# Designing a minibinder for archaeal translation initiation factor 5A

The target is translation initiation factor 5A from Archaea.

Target sequence: MVLKWVMSTKYVEAGELKEGSYVVIDGEPCRVVEIEKSKTGKHGSAKARIVAVGVFDGGKRTLSLPVDAQVEVPIIEKFTAQILSVSGDVIQLMDMRDYKTIEVPMKYVEEEAKGRLAPGAEVEVWQILDRYKIIRVK

Starting binder: SQEEIRRQIQGLRNNLRFFERKYRELQAAREEHGPTEVEERAERNLARAIELIKRDIKRLEEELSQ

A model of the two together, with the target as the first chain:
């Protein structure tokens, strides 16, 4: 039995991450804003100290681990949607790939995009781990 | 505000025209070549969205008349 959601993340070594990379920390997708690599002792492996900010919640997170440790990286799907309605705290979209409707809470809209939301506008949307974020009005 | 409601109605009418055109295109493709599963799903999604948009327009127009 093959589940359609199996490819929502992939594994990479922590040492492959860099500023601007994405990583899952405690189940939350985050963007790396700082990464420092250092060697510990004569016989220790190199370590990475990662500072990242949650994509959806803006929360700062720190992770320290060996550079050869495996970390989860989210698969980010980017697509164009059209705004159907803007109502209170919810934006209703139509995915232009298959015309499915999607609801996105206002808190998952990039600040620069909030003032430009209107029915008929096209937006860039990111799908990450079953959640959607409106990135910008095109 | 009434101006904001009018802008929303215009945006919804623009959406409606676009999606109704796409819906007719899918219906024509189904009649000409038979549907794929993807096209059947898109047709159903568009039909549902069109009905939702029509309902929203009617509600907003009623708000303007009050």
């Amino acid at each position: 039995m093959v589940l359609k959601w199996v490819m929502s993340t992939k594994y990479v070594e922590a040492g492959e991450l860099k500023e601007g990379s994405y990583v899952v920390i405690d189940g939350e997708p985050c963007r790396v804003v700082e990464i420092e690599k250092s060697k510990t002792g004569k016989h220790g492996s190199a370590k990475a100290r990662i500072v990242a900010v949650g994509v959806f919640d803006g929360g700062k997170r720190t992770l320290s681990l060996p550079v050869d440790a495996q970390v989860e990286v989210p698969i980010i799907e980017k697509f164009t949607a059209q705004i159907l309605s803007v109502s209170g705290d919810v934006i209703q979209l139509m995915d232009m790939r298959d015309y499915k409707t999607i609801e996105v809470p206002m808190k998952y809209v990039e600040e620069e995009a909030k003032g430009r939301l209107a029915p008929g506008a096209e937006v860039e949307v990111w799908q990450i781990l079953d959640r959607y974020k409106i990135i910008r009005v095109k | 505000s009434q101006e904001e409601i009018r802008r929303q109605i215009q945006g919804l009418r623009n959406n409606l025209r676009f999606f109704e055109r796409k819906y007719r295109e899918l219906q024509a493709a189904r009649e000409e070549h038979g549907p794929t599963e993807v096209e059947e799903r898109a047709e159903r999604n568009l039909a549902r969205a069109i009905e939702l948009i029509k309902r929203d327009i009617k509600r907003l127009e009623e708000e303007l008349s009050q």

All structures and outcomes described here are computed, and none has been measured in an experiment.

## Where the helices meet the target's strands

Q: The first round changes the binder's phenylalanine 18 to proline and alanine 49 to lysine. What follows?

A: The pair is predicted to impair binding, so the starting design remains the incumbent, the best so far. Phe18 in helix 1 rests against target Met96, and Ala49 in helix 2 against target Met94, but the variant has no reliable placement. Proline may disrupt its helix, or lysine may crowd a nonpolar spot.

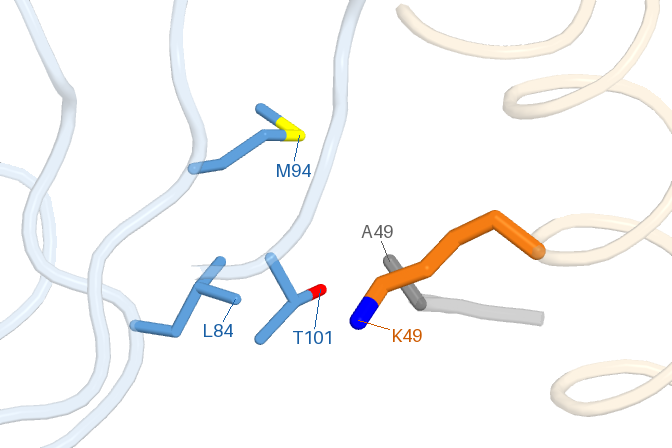
Alanine 49 to lysine, with the old side chain gray, the new one orange, and target Leu84, Met94 and Thr101 blue. Here and below, any dashes link polar atoms that lie close in one sampled model; the discussion ignores those that don't recur across predictions.

Q: What about asparagine 15 to isoleucine, phenylalanine 19 to tyrosine and alanine 42 to glutamate?

A: This variant scores above the incumbent and replaces it. Ile15 gives up hydrogen bonds to the target backbone at Ile83 and Gly120, and lies against Gly120 instead. Tyr19 keeps target Met94, trades Leu84 and Met96 for Tyr99, and hydrogen-bonds to Gln82, plausibly through its added hydroxyl. Glu42 meets target Tyr99, which alanine only grazes. Binder Lys22 and Leu52 also gain contact with target Tyr99 and Thr101, respectively. No single change can take the credit.

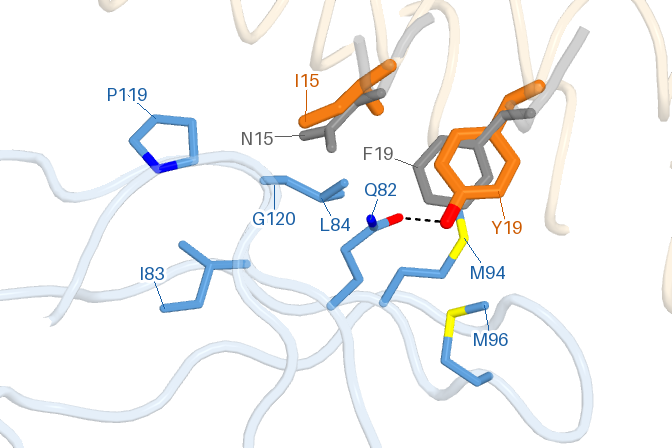
Phenylalanine 19 to tyrosine and asparagine 15 to isoleucine, with target Gln82, Met94 and Gly120.

Q: How does alanine 49 to threonine fare alone?

A: It is predicted to bind far more weakly. The incumbent's Ala49 only brushes target Leu84, Met94 and Thr101, yet with threonine no dependable pose emerges. There may be too little room for a larger side chain, and threonine's branching also suits helices less well.

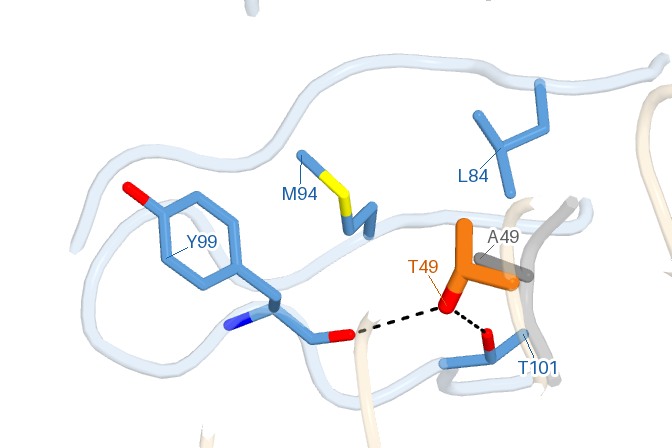
Alanine 49 to threonine, with target Leu84, Met94, Tyr99 and Thr101.

Q: Next come leucine 12 to asparagine, isoleucine 15 to valine and asparagine 45 to isoleucine. What is the result?

A: Together they score far below the incumbent. Leu12 and Ile15 cover target Pro119 and Gly120, while Asn45 hydrogen-bonds to the backbone of target Asp98 and touches Tyr99 and Lys100. The variant cannot be placed with confidence, perhaps because helix 1 loses nonpolar surface while helix 2 loses that bond.

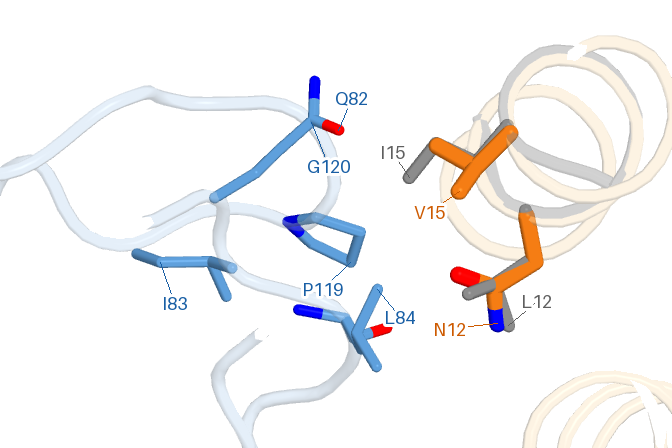
Isoleucine 15 to valine and leucine 12 to asparagine, overlaid on the earlier pose beside target Leu84, Pro119 and Gly120.

## Around the target's Tyr99

Q: What happens with tyrosine 19 to histidine, lysine 22 to methionine and leucine 46 to lysine?

A: The prediction is much weaker binding. All three original side chains touch target Tyr99, and Tyr19 also bonds to target Gln82. The variant's position is uncertain. A smaller ring at 19 and a charge at 46 may leave the target's aromatic ring poorly enclosed.

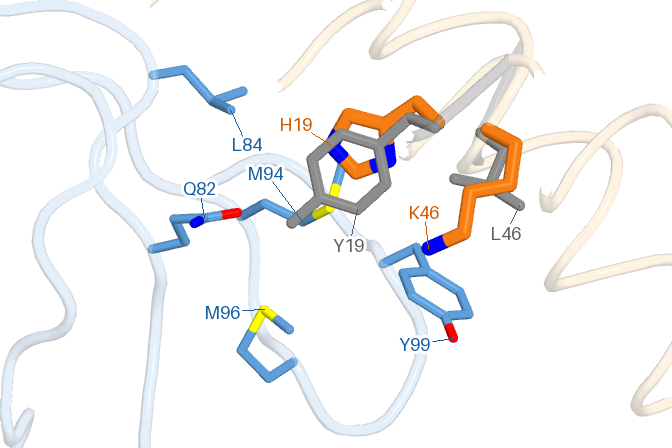
Tyrosine 19 to histidine and leucine 46 to lysine, overlaid on the earlier pose beside target Gln82, Met94 and Tyr99.

Q: Suppose the changes are glutamate 42 to tryptophan and leucine 46 to tryptophan?

A: They are predicted to impair binding severely. Glu42 and Leu46 sit one helical turn apart, both against target Tyr99, and their replacement leaves no trustworthy pose. Two bulky rings may be more than this space holds.

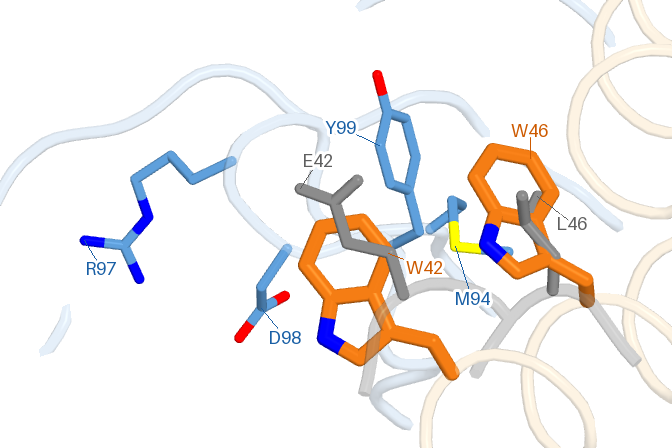
Glutamate 42 to tryptophan and leucine 46 to tryptophan, with target Met94, Asp98 and Tyr99.

## Outside the contact surface

Q: What does asparagine 14 to threonine do?

A: It is predicted to improve binding and is carried forward. Neither side chain at this helix 1 position makes lasting contact with the target, so the contacts do not explain the gain.

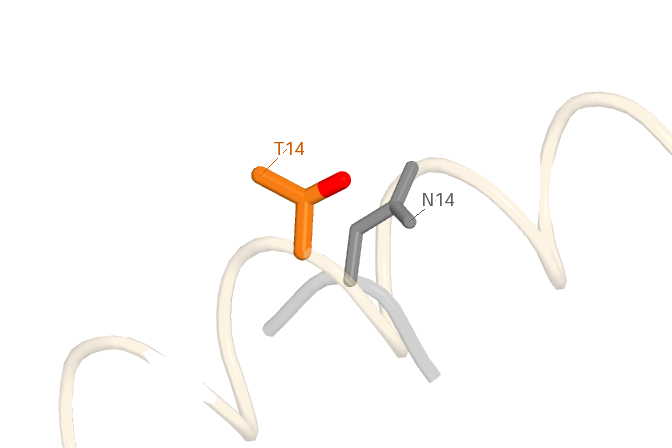
Asparagine 14 to threonine, with no target residue near enough to draw.

Q: And arginine 13 to lysine with histidine 33 to glycine?

A: The pair scores above the incumbent, and both changes stay. Neither position steadily touches the target before or after. Glycine might ease the turn in the loop between the helices, but that is conjecture.

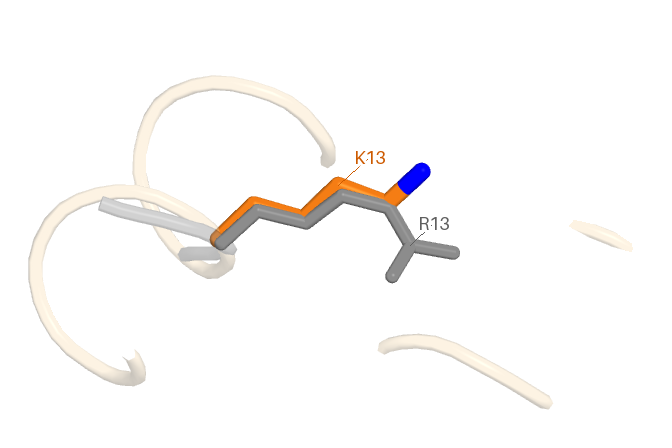
Arginine 13 to lysine, with no target residue close enough to show.

## Along helix 2 and its neighbours

Q: How do glutamate 42 to lysine, isoleucine 53 to glutamate and arginine 59 to lysine turn out?

A: This variant is predicted to bind much more weakly. In the incumbent, Glu42 touches target Asp98 and Tyr99, Ile53 rests on target Leu84, and Arg59 skims target Val86. No convincing pose remains. Putting a charge against Leu84 is a plausible cause, though it is not tested alone.

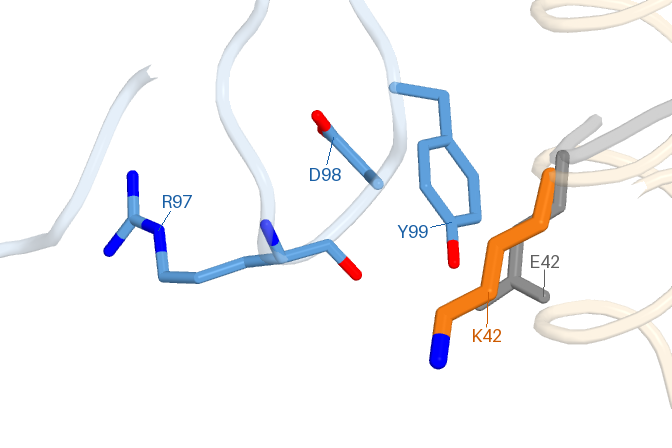
Glutamate 42 to lysine, with target Arg97, Asp98 and Tyr99.

Q: This round combines tyrosine 19 to aspartate, glutamate 42 to glutamine, asparagine 45 to phenylalanine and leucine 46 to phenylalanine. How does it compare?

A: It scores far below the incumbent. All four original residues border target Tyr99, and the variant has no reliable placement. Aspartate lacks Tyr19's ring and reach toward target Gln82, while phenylalanine cannot make Asn45's side-chain hydrogen bond. Either loss could contribute.

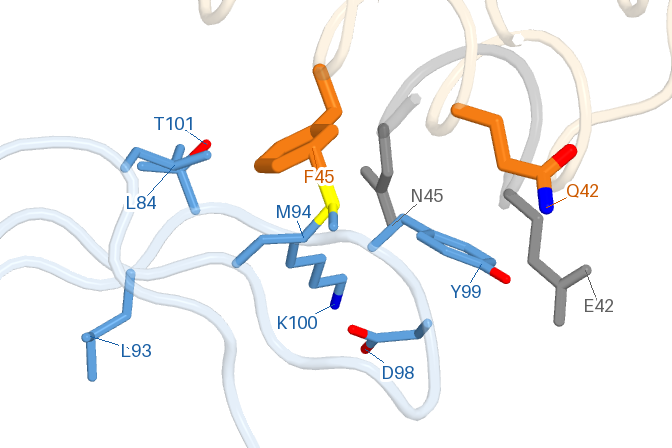
Asparagine 45 to phenylalanine and glutamate 42 to glutamine, with target Asp98, Tyr99 and Lys100.

Q: What is the effect of aspartate 56 to phenylalanine?

A: The change is predicted to impair binding and is not kept. Asp56 touches target Ser85, and the ring extends that contact to Leu84 and Gln92. The broader contact does not account for the poorer outcome.

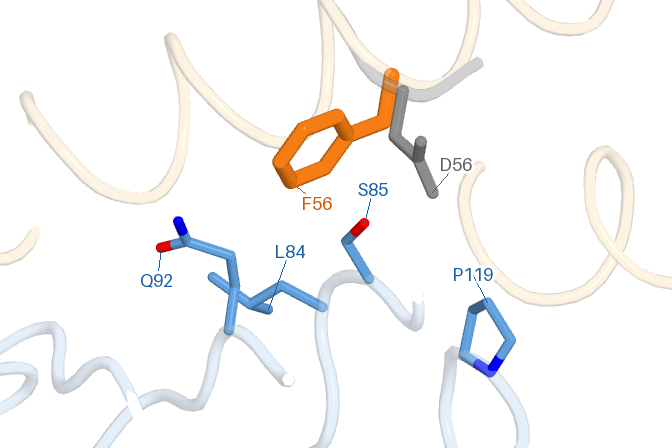
Aspartate 56 to phenylalanine, with target Leu84, Ser85 and Gln92.

Q: What if aspartate 56 to phenylalanine comes with glutamine 8 to asparagine, valine 38 to arginine and glutamate 42 to isoleucine?

A: The combination is predicted to bind more tightly and becomes the incumbent. Phe56 again spans target Leu84, Ser85 and Gln92, and binder Leu12 now reaches Leu84 too. Asn8 keeps the contact with target Pro119, while position 38 stays clear of the target. Ile42 retains target Asp98 and Tyr99, removing a negative charge beside that aspartate, which may help. Since Phe56 scores lower alone, the gain appears to require at least one of its companions.

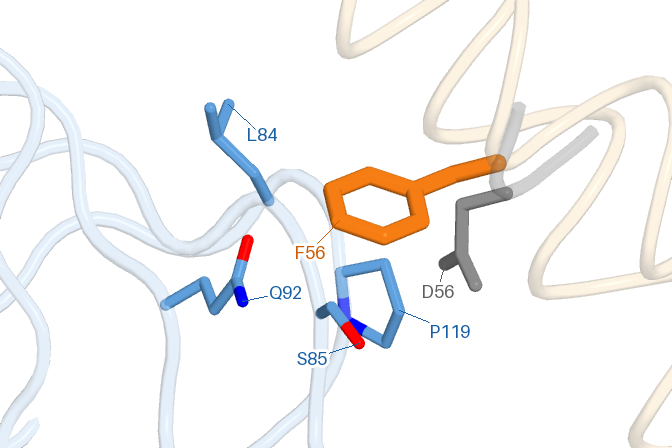
Aspartate 56 to phenylalanine in the combined variant, with target Leu84, Ser85, Gln92 and Pro119.

Q: Where do asparagine 45 to phenylalanine and alanine 49 to arginine lead?

A: Binding is predicted to be greatly impaired. The incumbent's Asn45 bonds to the backbone of target Asp98 and its Ala49 meets target Met94, whereas the variant's pose is unresolved. As in earlier rounds, enlarging residue 49 or removing Asn45's amide may prevent helix 2 from settling.

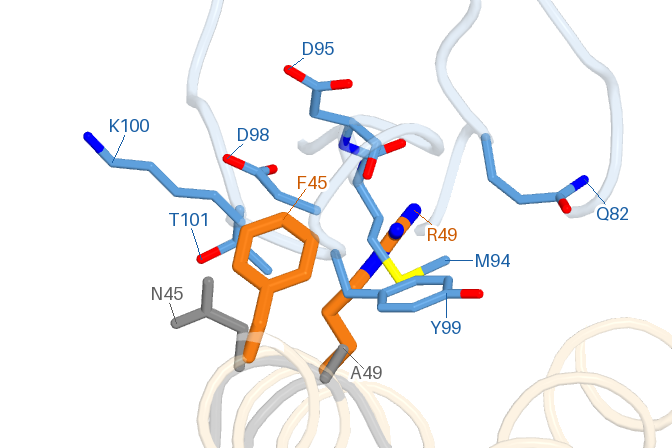
Alanine 49 to arginine and asparagine 45 to phenylalanine, overlaid on the earlier pose beside target Met94, Asp98 and Tyr99.

## The target's loops and the strands between them

Q: How does leucine 12 to tryptophan perform?

A: It scores far below the incumbent. Trp12 keeps leucine's contacts with target Leu84 and Pro119 and adds Gly120. However, binder Asn8 loses target Pro119, and binder Ile15 loses target Gln82 and Gly120. The large ring seems to wedge its neighbours away.

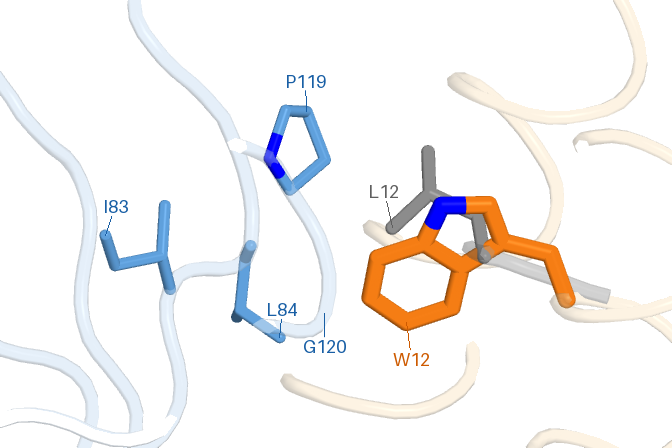
Leucine 12 to tryptophan, with target Leu84, Pro119 and Gly120.

Q: What comes of lysine 22 to threonine, leucine 46 to phenylalanine and leucine 52 to proline?

A: The variant is predicted to bind far more weakly, and its pose shifts. Positions 22 and 46 both leave target Tyr99. Pro52 meets target Met94, whereas leucine only skirts Leu84, Gln92 and Thr101. Binder Asn8 moves to target Ser85 and the Val86 backbone, and binder Arg48 reaches target Tyr99. Meanwhile binder Leu12, Ile15 and Tyr19 lose target Pro119, Gln82 and Met94, respectively. Proline may distort helix 2 and drive this rearrangement.

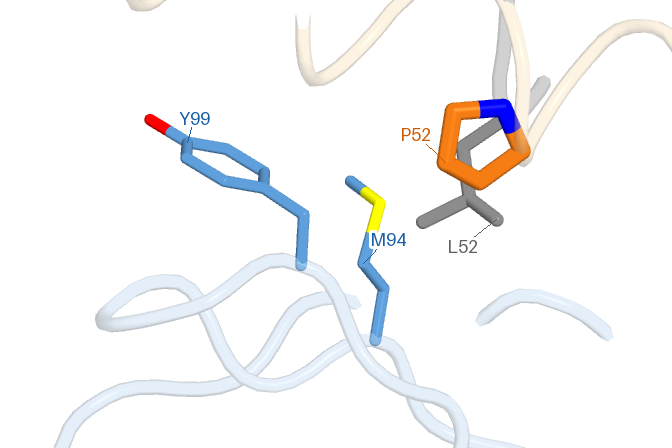
Leucine 52 to proline, with the old binder overlaid on the new pose beside target Met94 and Tyr99.

Q: How about asparagine 8 to leucine and isoleucine 42 to glutamine?

A: These changes are predicted to impair binding. Leu8 still touches target Pro119, and Gln42 keeps target Asp98 and Tyr99 while adding a hydrogen bond to the Arg97 backbone. Yet binder Leu12, Ile15 and Ala49 lose target Leu84, Gln82 and Met94, respectively. The new bond apparently fails to offset this looser fit.

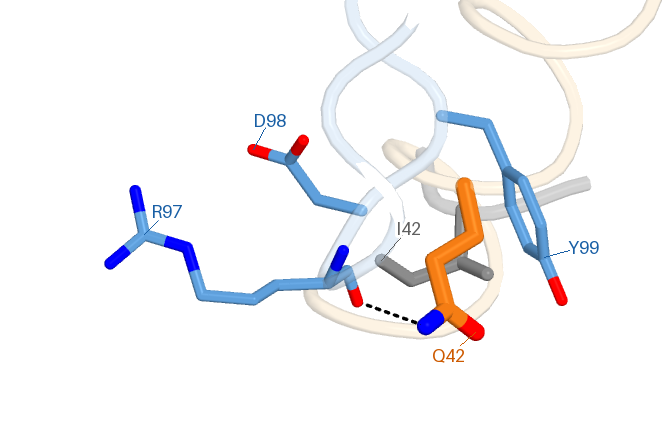
Isoleucine 42 to glutamine, with target Arg97, Asp98 and Tyr99.

Q: What follows from leucine 12 to methionine, isoleucine 15 to glycine, lysine 22 to leucine and phenylalanine 56 to tryptophan?

A: The set scores far below the incumbent. Leu22 preserves the contact with target Tyr99, but Met12 keeps only target Pro119, Gly15 loses target Gln82 and Gly120, and Trp56 keeps only target Ser85. Positions 12 and 56 thus both release target Leu84. The thinner nonpolar contact probably contributes, and glycine may also loosen helix 1.

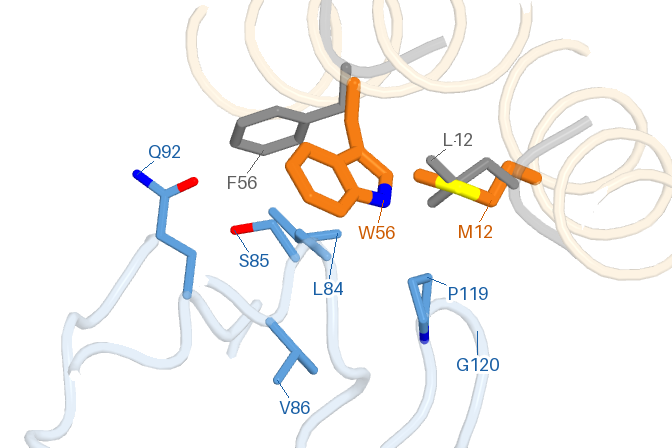
Phenylalanine 56 to tryptophan and leucine 12 to methionine, with target Leu84, Ser85, Gln92 and Pro119.

## Positions on helix 2

Q: What do isoleucine 42 to lysine and alanine 49 to glycine do together?

A: Predicted binding is about unchanged, and the incumbent stays. Lys42 keeps target Asp98 but loses Tyr99, and Gly49 retains only a faint contact with target Met94. Attraction between lysine and aspartate might offset those losses. Lysine's acceptance here also points toward Glu53 as the difficulty in the earlier round containing both.

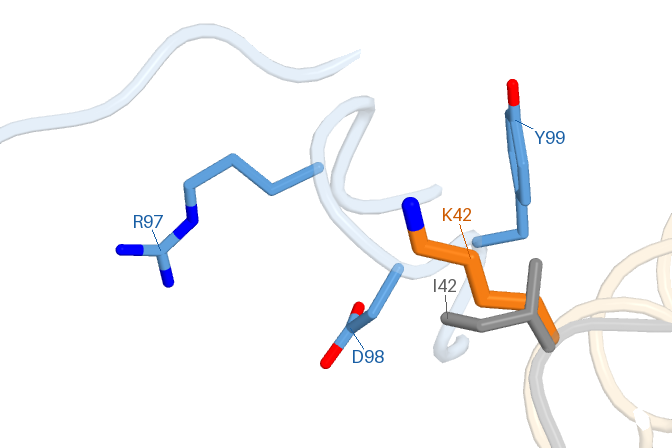
Isoleucine 42 to lysine, with target Arg97, Asp98 and Tyr99.

Q: And glutamate 51 to arginine?

A: It scores about level with the incumbent and is not adopted. Neither side chain holds a contact with the target, which probably explains why reversing the charge matters so little.

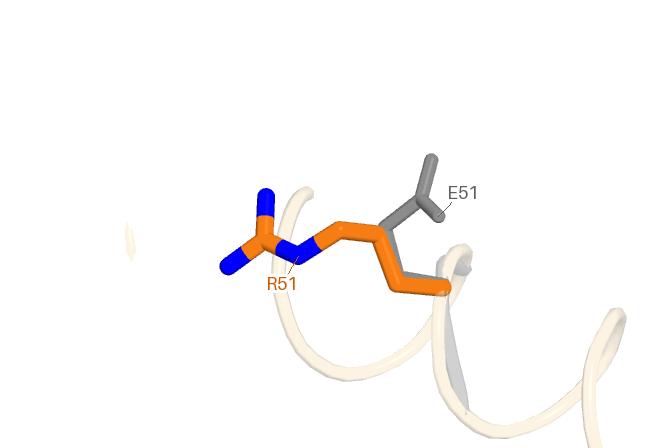
Glutamate 51 to arginine, with no target residue near enough to appear.

## The whole interface

The overall best is the design from the round that introduces Asn8, Arg38, Ile42 and Phe56. It also carries Lys13, Thr14, Ile15, Tyr19 and Gly33. It scores far above the starting binder, and its interface is predicted with confidence.

Final binder: SQEEIRRNIQGLKTILRFYERKYRELQAAREEGGPTEREERIERNLARAIELIKRFIKRLEEELSQ

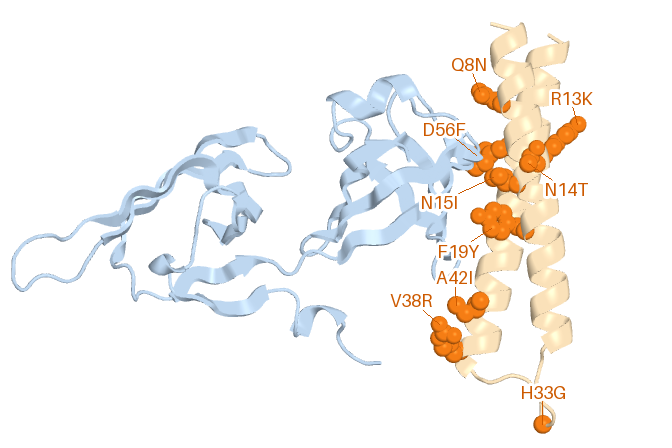
The final complex, with the target pale blue, the binder pale orange, and side chains that differ from the start as orange spheres.

The predictions favor moderately sized nonpolar side chains over the target's Leu84, Pro119 and Gly120, supplied by binder Leu12, Ile15 and Ile53. Binder Asn8 and Phe56 extend this patch, although Phe56 is favored only in combination. Near target Gln82 and Met94, they favor a ring that can also hydrogen-bond, as Tyr19 does.

Around target Tyr99, the preferred arrangement joins Tyr19 with binder Lys22, Ile42 and Leu46, while Asn45's amide bonds to the target's Asp98 backbone. Position 42 accepts varied chemistry, but position 49, facing target Met94, appears to need a very small side chain.

The clearest things to avoid, each tested alone, are threonine at 49 and tryptophan at 12. Combined changes also argue against helical prolines, bulky rings at 45 and 46, and a charge at 53. Added contacts are best judged by whether the neighbouring ones survive.